A single tryptophan occurs in the target sequence, on a β-strand in a region rich in tyrosine, glycine and aliphatic residues. The target is a YadA-like family protein from Acinetobacter, possibly just one domain of it, and the binder is a 68-residue helical miniprotein.

Target sequence: DVDFEKVTVGKVVVDKDKGIDAGNTQITHVTAGTKVTDAVNLGQLQSTVSIFGGGSTINSDGSIKNPTYNVNGGTYNNVGDALGALNQVDIDLGNRITNLQQTFNKRIDDVEDKLSAGVASALALESAPYVAGKYTYAAGSGFYNGQSALGVSLRKTADNGRWSLTGGVAAASQGEASFRIGINGVID

Starting binder: NSLAKAFENMAAFFDFDGEGDGDDDPKKFMADMKSVFSAVAEKLKANKNISFEEFIELFRKEAEKLSQ

Predicted starting complex, target first:
């Protein structure tokens, strides 16, 4: 055995205290490291880069080709940017859901108000008296669930008193006006 | 003016051809009903700010013409 303090071959130096200086030259034929103090080789780096996906690889000059990720029609060349874009999509979706909920709640309230006004209209249609040979009329009002309506009706009873025709119109606080038509008769 | 339109729709419903039994002719009754509702509709178009009391009086006056 021969103990050297220092071996120098051109720019490459092996020193007992300072270790190895590769002198800006490549170290070739390095087997893949398996222990924590082993050197790693380029094959192990390639495996690490391939985890990113998106076409990431090591170029022939040793540089890393960045991945390409697609998020919501945009392209991003690193994980941080892609995750940020995805997070922004989540935030935007949350806002759109909230706006939709507000729109639906308002529309449900509007429908309830209009339907309640329709009920008030039905309550406002008072029946006119049944009087043989006469035109008769009635007026009324209706209230339901905070809505109100006013109504009028007209009846004509036949001279023999055996049948009549009716018609009525109601106007509510909201929505369209309503009308009602009817026929009445007598059974012996 | 949704109230005037409702009266027009009511008048149109009474516009049908039928047969009657002497003085109780359904066709005459339908024509009379059409006349009242049409007249009210036309006057409501002319008075868009009608009060409830004015409306009831209008309806009553038009209906009373049928007894003349």
């Amino acid at each position: 055995d021969v103990d050297f303090e220092k071996v120098t071959v051109g720019k490459v130096v092996v020193d007992k205290d300072k270790g190895i200086d590769a002198g800006n030259t490549q170290i070739t034929h390095v087997t893949a490291g398996t222990k924590v103090t082993d050197a790693v080789n380029l094959g192990q780096l390639q495996s690490t880069v391939s985890i990113f996906g998106g076409g990431s690889t090591i170029n022939s000059d040793g540089s890393i080709k960045n991945p390409t990720y697609n998020v919501n029609g945009g392209t991003y060349n690193n994980v941080g940017d892609a995750l940020g874009a995805l997070n922004q999509v989540d935030i935007d979706l949350g806002n759109r859901i909230t706006n939709l909920q507000q729109t639906f709640n308002k529309r449900i309230d509007d429908v309830e108000d209009k339907l309640s006004a329709g009920v008030a209209s039905a309550l406002a249609l008072e029946s006119a008296p049944y009087v043989a040979g006469k035109y008769t009329y009635a007026a009324g009002s209706g209230f339901y669930n905070g809505q109100s309506a006013l109504g009028v009706s007209l009846r004509k009873t036949a001279d023999n008193g055996r049948w009549s025709l009716t018609g009525g119109v109601a106007a509510a606080s909201q929505g369209e006006a309503s009308f009602r038509i009817g026929i009445n008769g007598v059974i012996d | 003016n949704s109230l005037a339109k409702a009266f027009e729709n009511m008048a149109a419903f009474f516009d049908f051809d039928g047969e009657g039994d002497g003085d109780d002719d359904p066709k005459k009754f339908m024509a009379d009903m059409k006349s009242v509702f049409s007249a009210v509709a036309e006057k409501l178009k002319a008075n868009k700010n009608i009060s409830f009391e004015e409306f009831i009086e209008l309806f009553r006056k038009e209906a009373e013409k049928l007894s003349q």

All structures and binding effects here, however plausible, are computed and have not been measured. Each mutant is built from and compared with the baseline, the best binder so far.

## Mutant 1: position 29

The mutation p.Phe29Ile falls in helix 2 of the binder. The starting design cannot be placed reliably on the target, so the contacts of Phe29 are unknown. The variant is predicted to gain affinity and becomes the baseline. Ile29 rests against target Lys156 and Trp163. A compact, branched side chain may fit between the lysine's aliphatic stem and the indole better than a ring does.

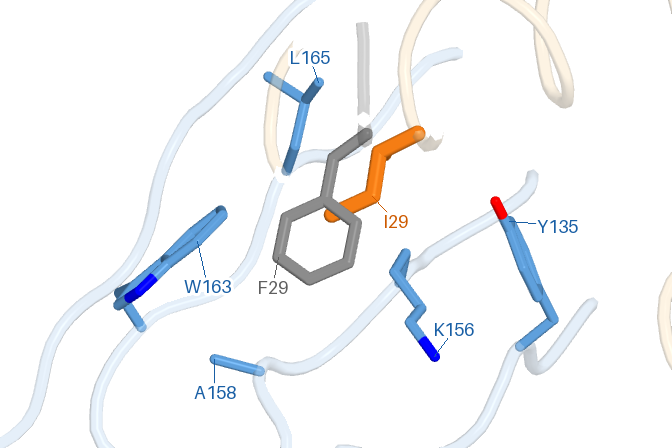
p.Phe29Ile beside target Lys156, Trp163 and Leu165, with the old side chain in gray, the new one in orange and target residues in blue. These views use one predicted model apiece and draw its polar contacts as dashes; the description keeps to bonds found in a majority of the models.

## Mutant 2: positions 37 and 56

Two changes are made, p.Phe37Tyr and p.Ile56Val. Phe37, in helix 2, covers target Leu154, Gly167 and Val169, while Ile56, in helix 3, meets target Ala139. The computed outcome is essentially no change, and the baseline stays. Tyr37 keeps Val169 and hydrogen-bonds to the Gly167 backbone but gives up Leu154; Val56 still reaches Ala139. The new bond may simply offset the lost packing.

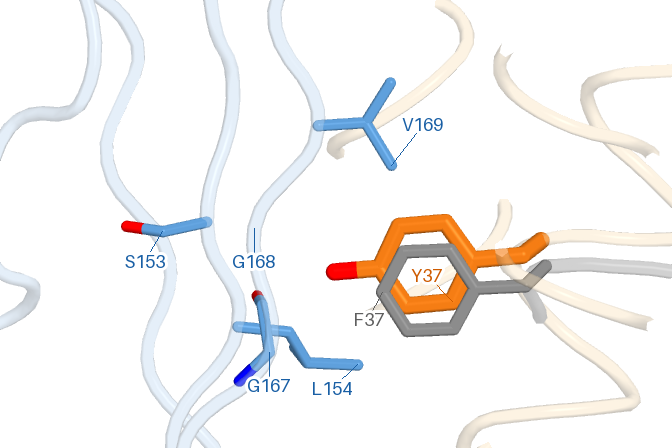
p.Phe37Tyr with target Leu154, Gly167 and Val169.

## Mutant 3: position 52

In helix 3, p.Phe52Glu replaces a ring that lies against target Leu150. The prediction is favorable, and the mutation is kept. Glu52 still touches Leu150, while binder Ile56 now reaches that leucine too and binder Met33 trades target Arg155 for Thr166. Glutamate's methylenes may supply all the packing needed here, leaving its charge to face water.

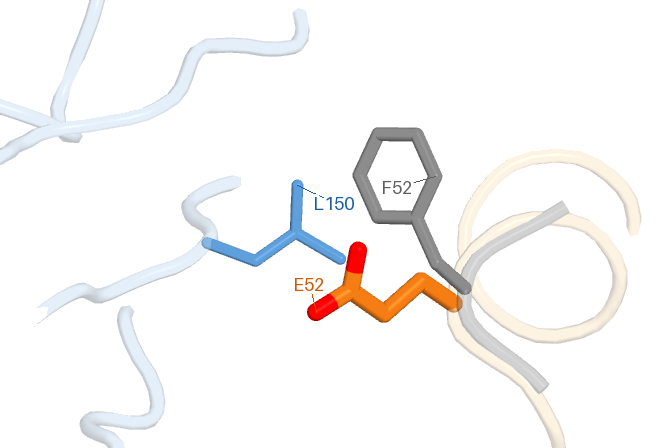
p.Phe52Glu with target Leu150.

## Mutant 4: position 24

The mutation p.Asp24Tyr alters a binder loop. Asp24 touches target Ala158 and Asp159 and hydrogen-bonds to the latter's backbone, although the two like charges sit close together. Introducing tyrosine decreases the predicted affinity, so Asp24 remains. Tyr24 contacts Ala158 and target Trp163 but loses the hydrogen bond, and binder Phe14 parts from target Ile181. The backbone bond appears to be worth more than relief from the repulsion.

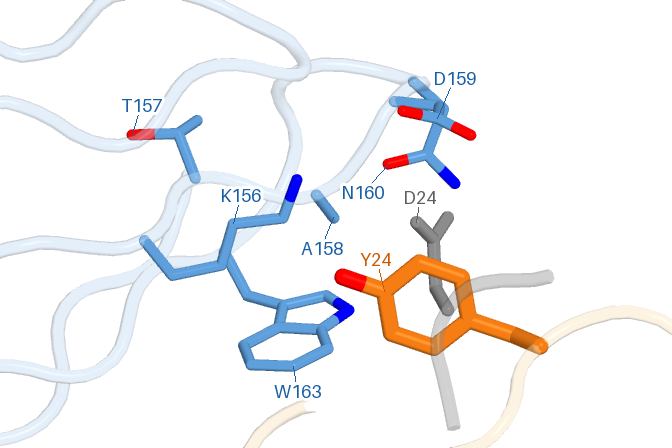
p.Asp24Tyr with target Ala158, Asp159 and Trp163.

## Mutant 5: positions 13 and 60

Here p.Phe13Glu is paired with p.Arg60Asn. Phe13, in helix 1, leans on target Ile181, and Arg60, in helix 3, on target Tyr137. This variant is expected to lose affinity and is set aside. Glu13 finds no lasting partner, and Asn60 only grazes Tyr137. Both new side chains seem to lack the nonpolar reach of the old ones, and either could be responsible.

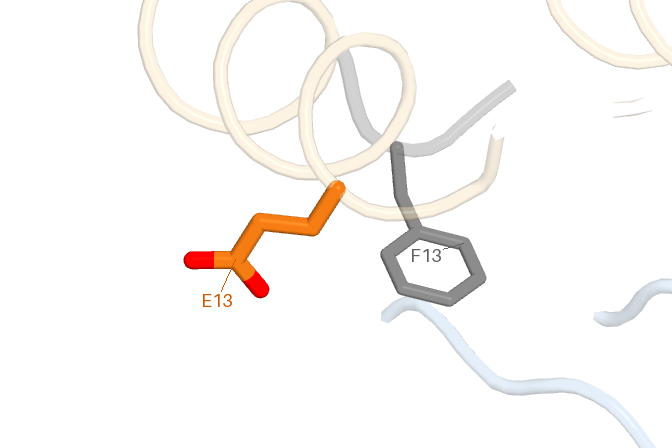
p.Phe13Glu, with the old binder laid onto the new pose and no target residue close enough to be drawn.

## Mutant 6: positions 37 and 64

The binder receives p.Phe37Gln and p.Glu64Asp. Phe37 lies over target Leu154, Gly167 and Val169, whereas Glu64, in helix 3, just brushes target Tyr137. The modelled outcome is a steep decline, and neither change is kept. The complex no longer has a dependable arrangement, so new contacts cannot be assigned. Replacing a ring on a nonpolar patch with an amide is the likelier cause, though it is not tested alone.

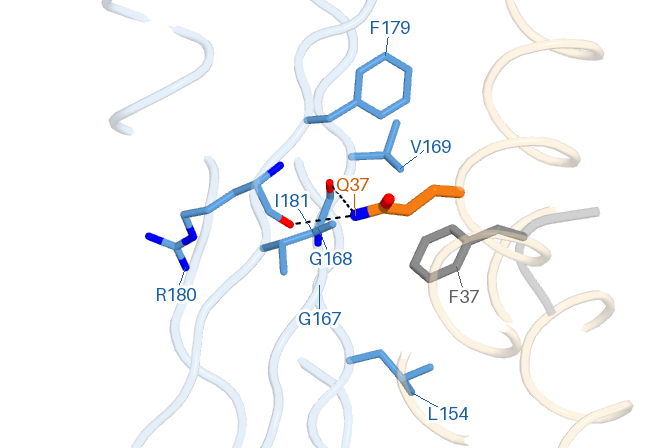
p.Phe37Gln with target Leu154, Gly167 and Val169.

## Mutant 7: positions 7, 13 and 33

This mutant combines p.Phe7Met, p.Phe13Met and p.Met33Tyr. In helix 1, Phe7 meets target Val152 and Val169, and Phe13 meets target Ile181; in helix 2, Met33 touches target Leu154, Leu165 and Thr166. The predicted effect is strongly unfavorable, and the baseline stands. The binder's placement again becomes uncertain. Losing two rings from helix 1 could explain this, as could burying a tyrosine hydroxyl.

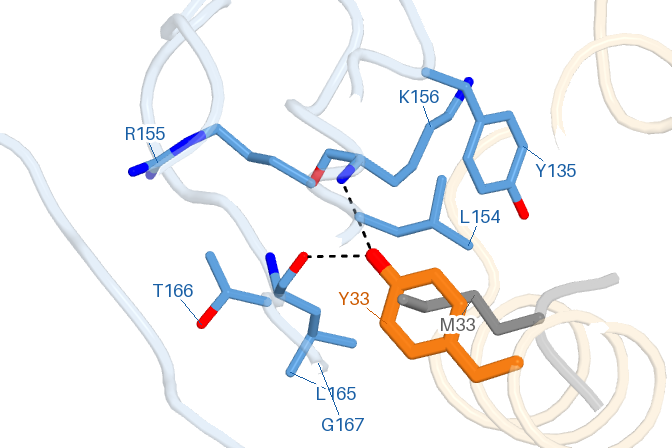
p.Met33Tyr with target Tyr135, Leu154, Leu165 and Thr166.

## Mutant 8: positions 9 and 67

The mutations p.Asn9Gln, in helix 1, and p.Ser67Asn, at the end of helix 3, replace residues with no persistent target contact. Together they increase the computed affinity, and both are carried forward. Gln9 reaches target Phe179, while Asn67 lies against target Tyr135 and hydrogen-bonds to its backbone. Each slightly longer side chain apparently closes a gap, though their contributions cannot be separated.

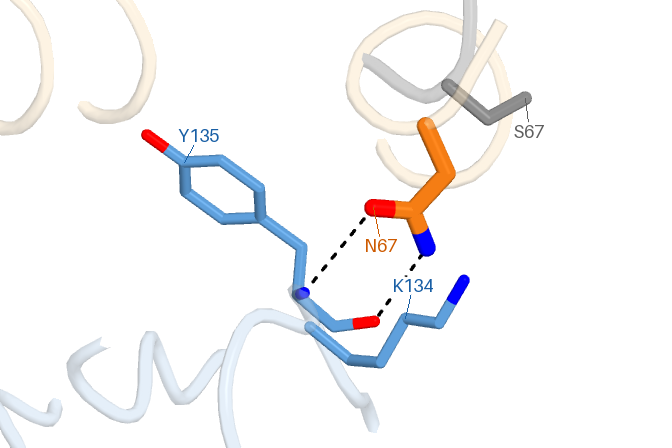
p.Ser67Asn with target Lys134 and Tyr135.

## Mutant 9: positions 13, 33 and 63

Each helix takes one mutation: p.Phe13Lys, p.Met33Phe and p.Ala63Val. On the target, Phe13 touches Ile181, Met33 touches Leu154, Leu165 and Thr166, and Ala63 scarcely reaches Leu154. The variant is predicted to gain affinity and becomes the baseline.

Phe33 keeps the methionine's partners and adds target Tyr135, Arg155, Lys156 and Gly167. Val63 fills in against target Tyr135, Thr136, Tyr137 and Leu154, and Lys13 lies along target Phe179 and Ile181. Fuller packing around Leu154 plausibly outweighs a few contacts lost from helix 1, but the credit belongs to the set.

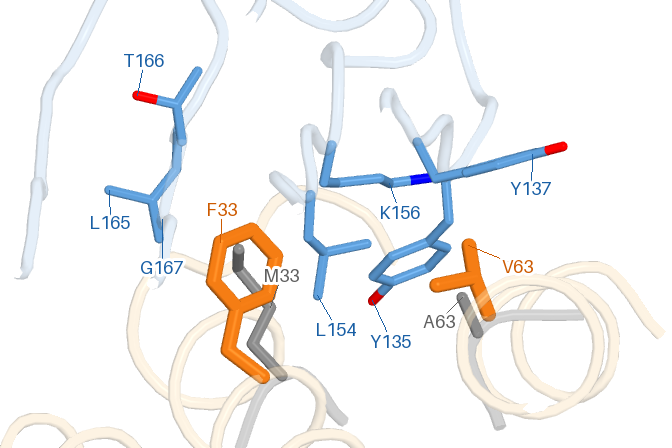
p.Met33Phe and p.Ala63Val with target Tyr135, Tyr137, Leu154 and Leu165.

## Mutant 10: position 2

Near the binder's N-terminus, p.Ser2Phe replaces a serine that has no regular partner on the target. The predicted outcome is no appreciable change, so Ser2 stays. Phe2 does touch target Ala171, Glu176 and Ala177. This edge of the site, largely loop, may be too exposed to reward a ring.

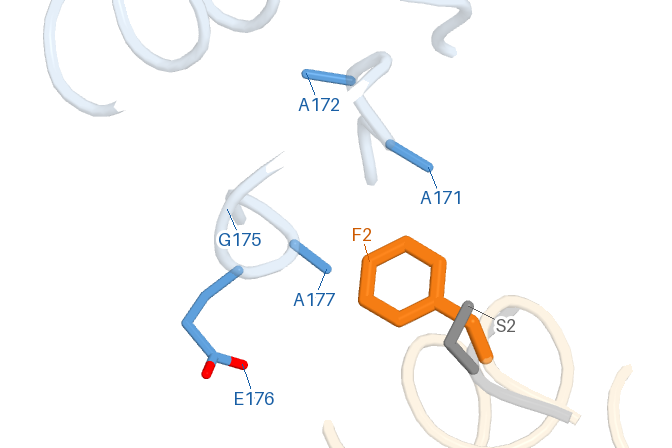
p.Ser2Phe with target Ala171, Glu176 and Ala177.

## Mutant 11: positions 17 and 55

The mutations are p.Asp17Glu, at a loop residue free of steady target contact, and p.Phe55Val, at a helix 3 residue lying against target Leu150 and Val152. The computed effect on binding is favorable, and both are retained. Glu17 remains unengaged, Val55 only skims Leu150, and binder Ile56 gains contact with that leucine. Removing bulk may let helix 3 settle, but the contacts do not clearly explain the gain.

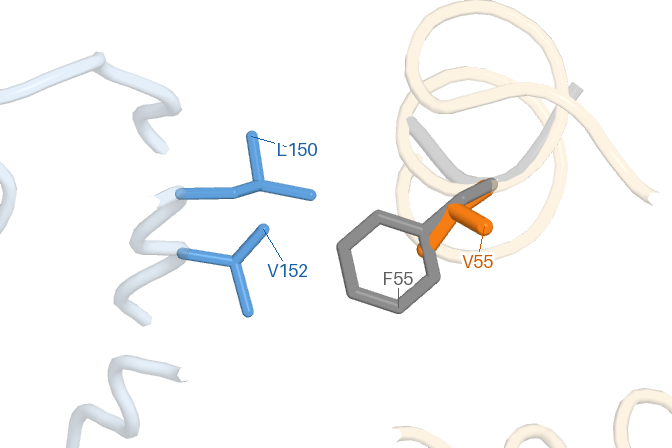
p.Phe55Val with target Leu150 and Val152.

## Mutant 12: position 2

The mutation p.Ser2Phe returns on the updated baseline, where Ser2 still makes no lasting target contact. It leaves the predicted affinity about the same and is not adopted. Phe2 again meets target Ala171, Glu176 and Ala177, suggesting that added contact at this margin counts for little.

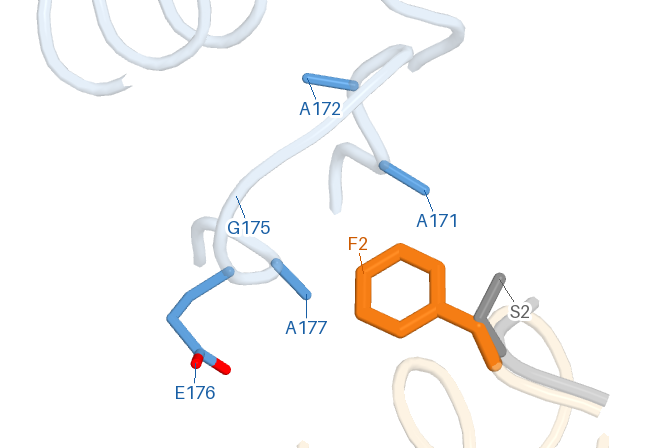
p.Ser2Phe beside target Ala171, Glu176 and Ala177.

## Mutant 13: position 56

This time p.Ile56Val is made alone, shortening a side chain that touches target Ala139 and Leu150. The variant is expected to keep roughly the baseline's affinity, and Ile56 stays. Val56 holds Ala139 and releases Leu150, which binder Val55 picks up. The neighbor probably compensates for the missing methyl group.

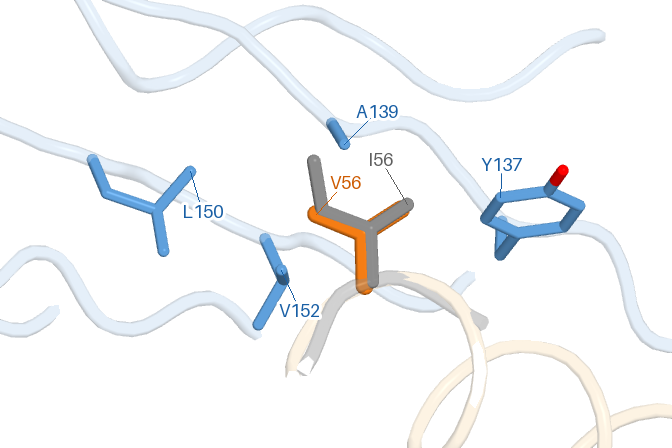
p.Ile56Val with target Ala139 and Leu150.

## Mutant 14: positions 10 and 60

The changes are p.Met10Thr and p.Arg60Leu. Met10, in helix 1, stretches over target Gly167, Gly168, Val169 and Phe179, and Arg60 lies against target Tyr137. The modelled outcome is a decline, and both are dropped. Leu60 preserves the tyrosine contact, but Thr10 no longer covers the glycines. Because glycine has no side chain, a partner must reach farther to meet it, which makes the short threonine the likelier culprit.

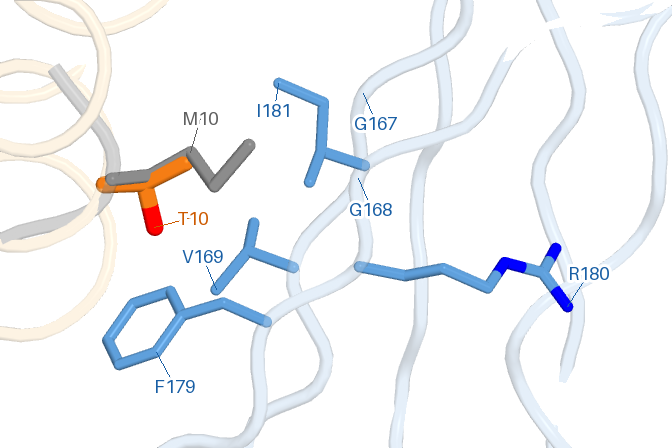
p.Met10Thr with target Gly167, Gly168, Val169 and Phe179.

## Mutant 15: positions 9 and 33

Here p.Gln9Glu accompanies p.Phe33His. Gln9 touches target Phe179, and Phe33 spans target Tyr135, Leu154 to Lys156 and Leu165 to Gly167. The prediction is unfavorable, so the baseline holds. Glu9 keeps Phe179. His33 hydrogen-bonds to the Leu165 backbone, but its packing shrinks to Leu154 and Leu165. A smaller, polar ring probably fills this space less well, although the new charge at position 9 may also contribute.

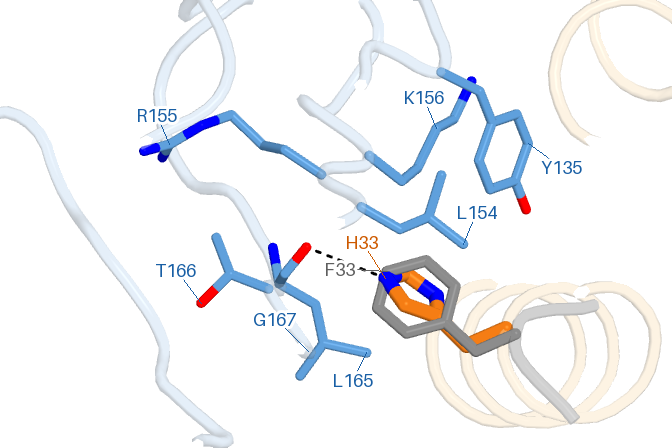
p.Phe33His with target Tyr135, Leu154 and Leu165.

## Mutant 16: positions 33, 37 and 66

This mutant carries p.Phe33Gln, p.Phe37Thr and p.Leu66Val. Phe33 covers the broad patch around target Leu154, Phe37 meets target Leu154 and Val169, and Leu66, in helix 3, rests on target Tyr135. Introducing all three sharply decreases the predicted affinity, and none is kept.

The binder shifts on the target. Gln33 hydrogen-bonds to the backbone of target Leu165 and Gly167, Thr37 moves toward target Gly168 and Phe179, and Val66 almost loses Tyr135. Binder Phe7 leaves target Val152 and Val169 for Ile181 to Ile183. The new hydrogen bonds seem unable to replace the lost nonpolar bulk.

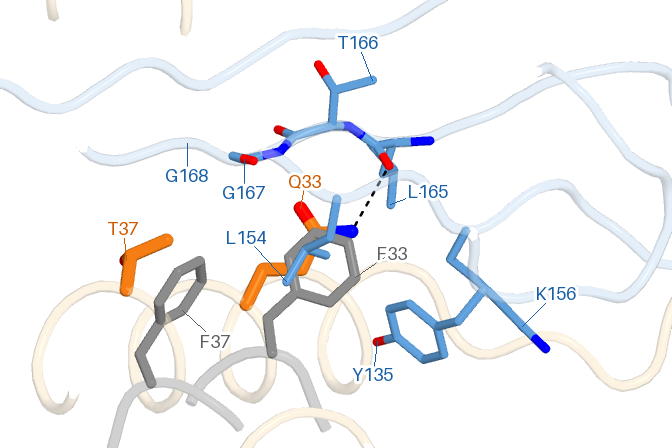
p.Phe33Gln and p.Phe37Thr with target Leu154, Leu165, Gly167 and Gly168.

## Mutant 17: position 34

In helix 2, p.Lys34Phe replaces a lysine with no sustained target contact. The variant is predicted to lose affinity and is discarded. Phe34 finds no target partner either, while binder Gln9 loses target Phe179 and binder Met10 loses target Gly167 and Gly168. The effect looks indirect, perhaps because the ring disturbs the position of helix 1.

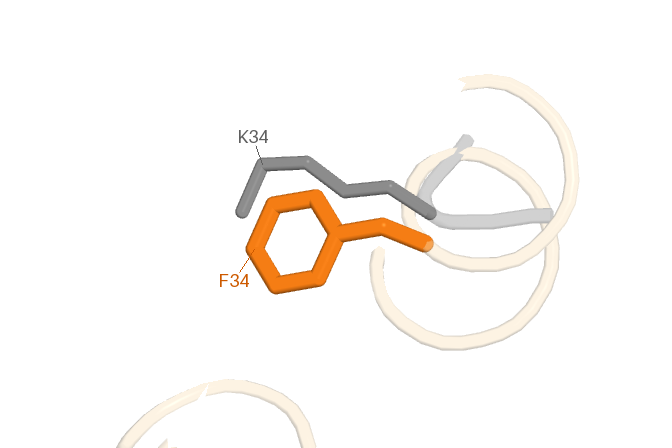
p.Lys34Phe, with no target residue close enough to be drawn.

## What the target wants

The best design overall is mutant 11, which accumulates p.Asn9Gln, p.Phe13Lys, p.Asp17Glu, p.Phe29Ile, p.Met33Phe, p.Phe52Glu, p.Phe55Val, p.Ala63Val and p.Ser67Asn. It is predicted to bind far better than the start, and its interface is modelled with confidence.

Its sequence: NSLAKAFEQMAAKFDFEGEGDGDDDPKKIMADFKSVFSAVAEKLKANKNISEEEVIELFRKEVEKLNQ

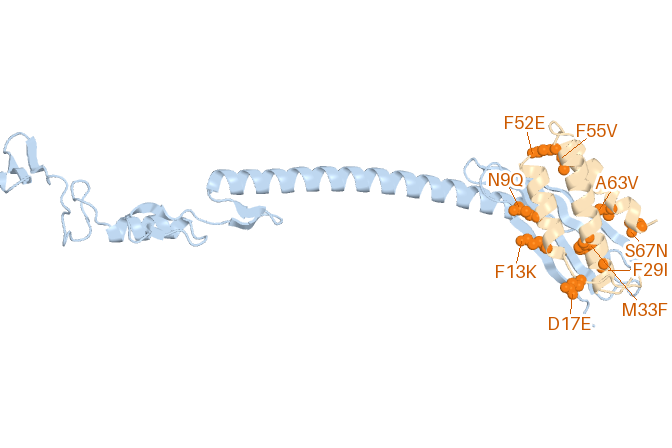
The whole final complex, with the target in pale blue, the binder in pale orange and side chains that differ from the start as orange spheres.

The predictions favor close nonpolar coverage of the target's strands. Binder Phe33 and Phe37 form the center, over target Leu154, Leu165 and Val169, and binder Ile29 suits target Lys156 and Trp163. Helix 1 contributes Phe7 on target Val152 and Val169, a long Met10 over the glycines, and Phe14 on target Ile181. Helix 3 brings Phe59, Arg60, Val63 and Leu66 to the region of target Tyr135 and Tyr137.

At the rim, the models favor polar residues with enough reach: binder Gln9 and Lys13 beside target Phe179, Glu52 beside target Leu150, and Asp24 and Asn67 bonded to the target's backbone. Position 56 accepts isoleucine or valine.

The predictions argue against small polar residues at binder positions 10, 33 and 37, although that evidence comes from combined mutations. They also give no reason to add aromatic bulk indiscriminately: a ring brings nothing at position 2, is unfavorable at 24 and 34, and is better replaced at 29 and 52.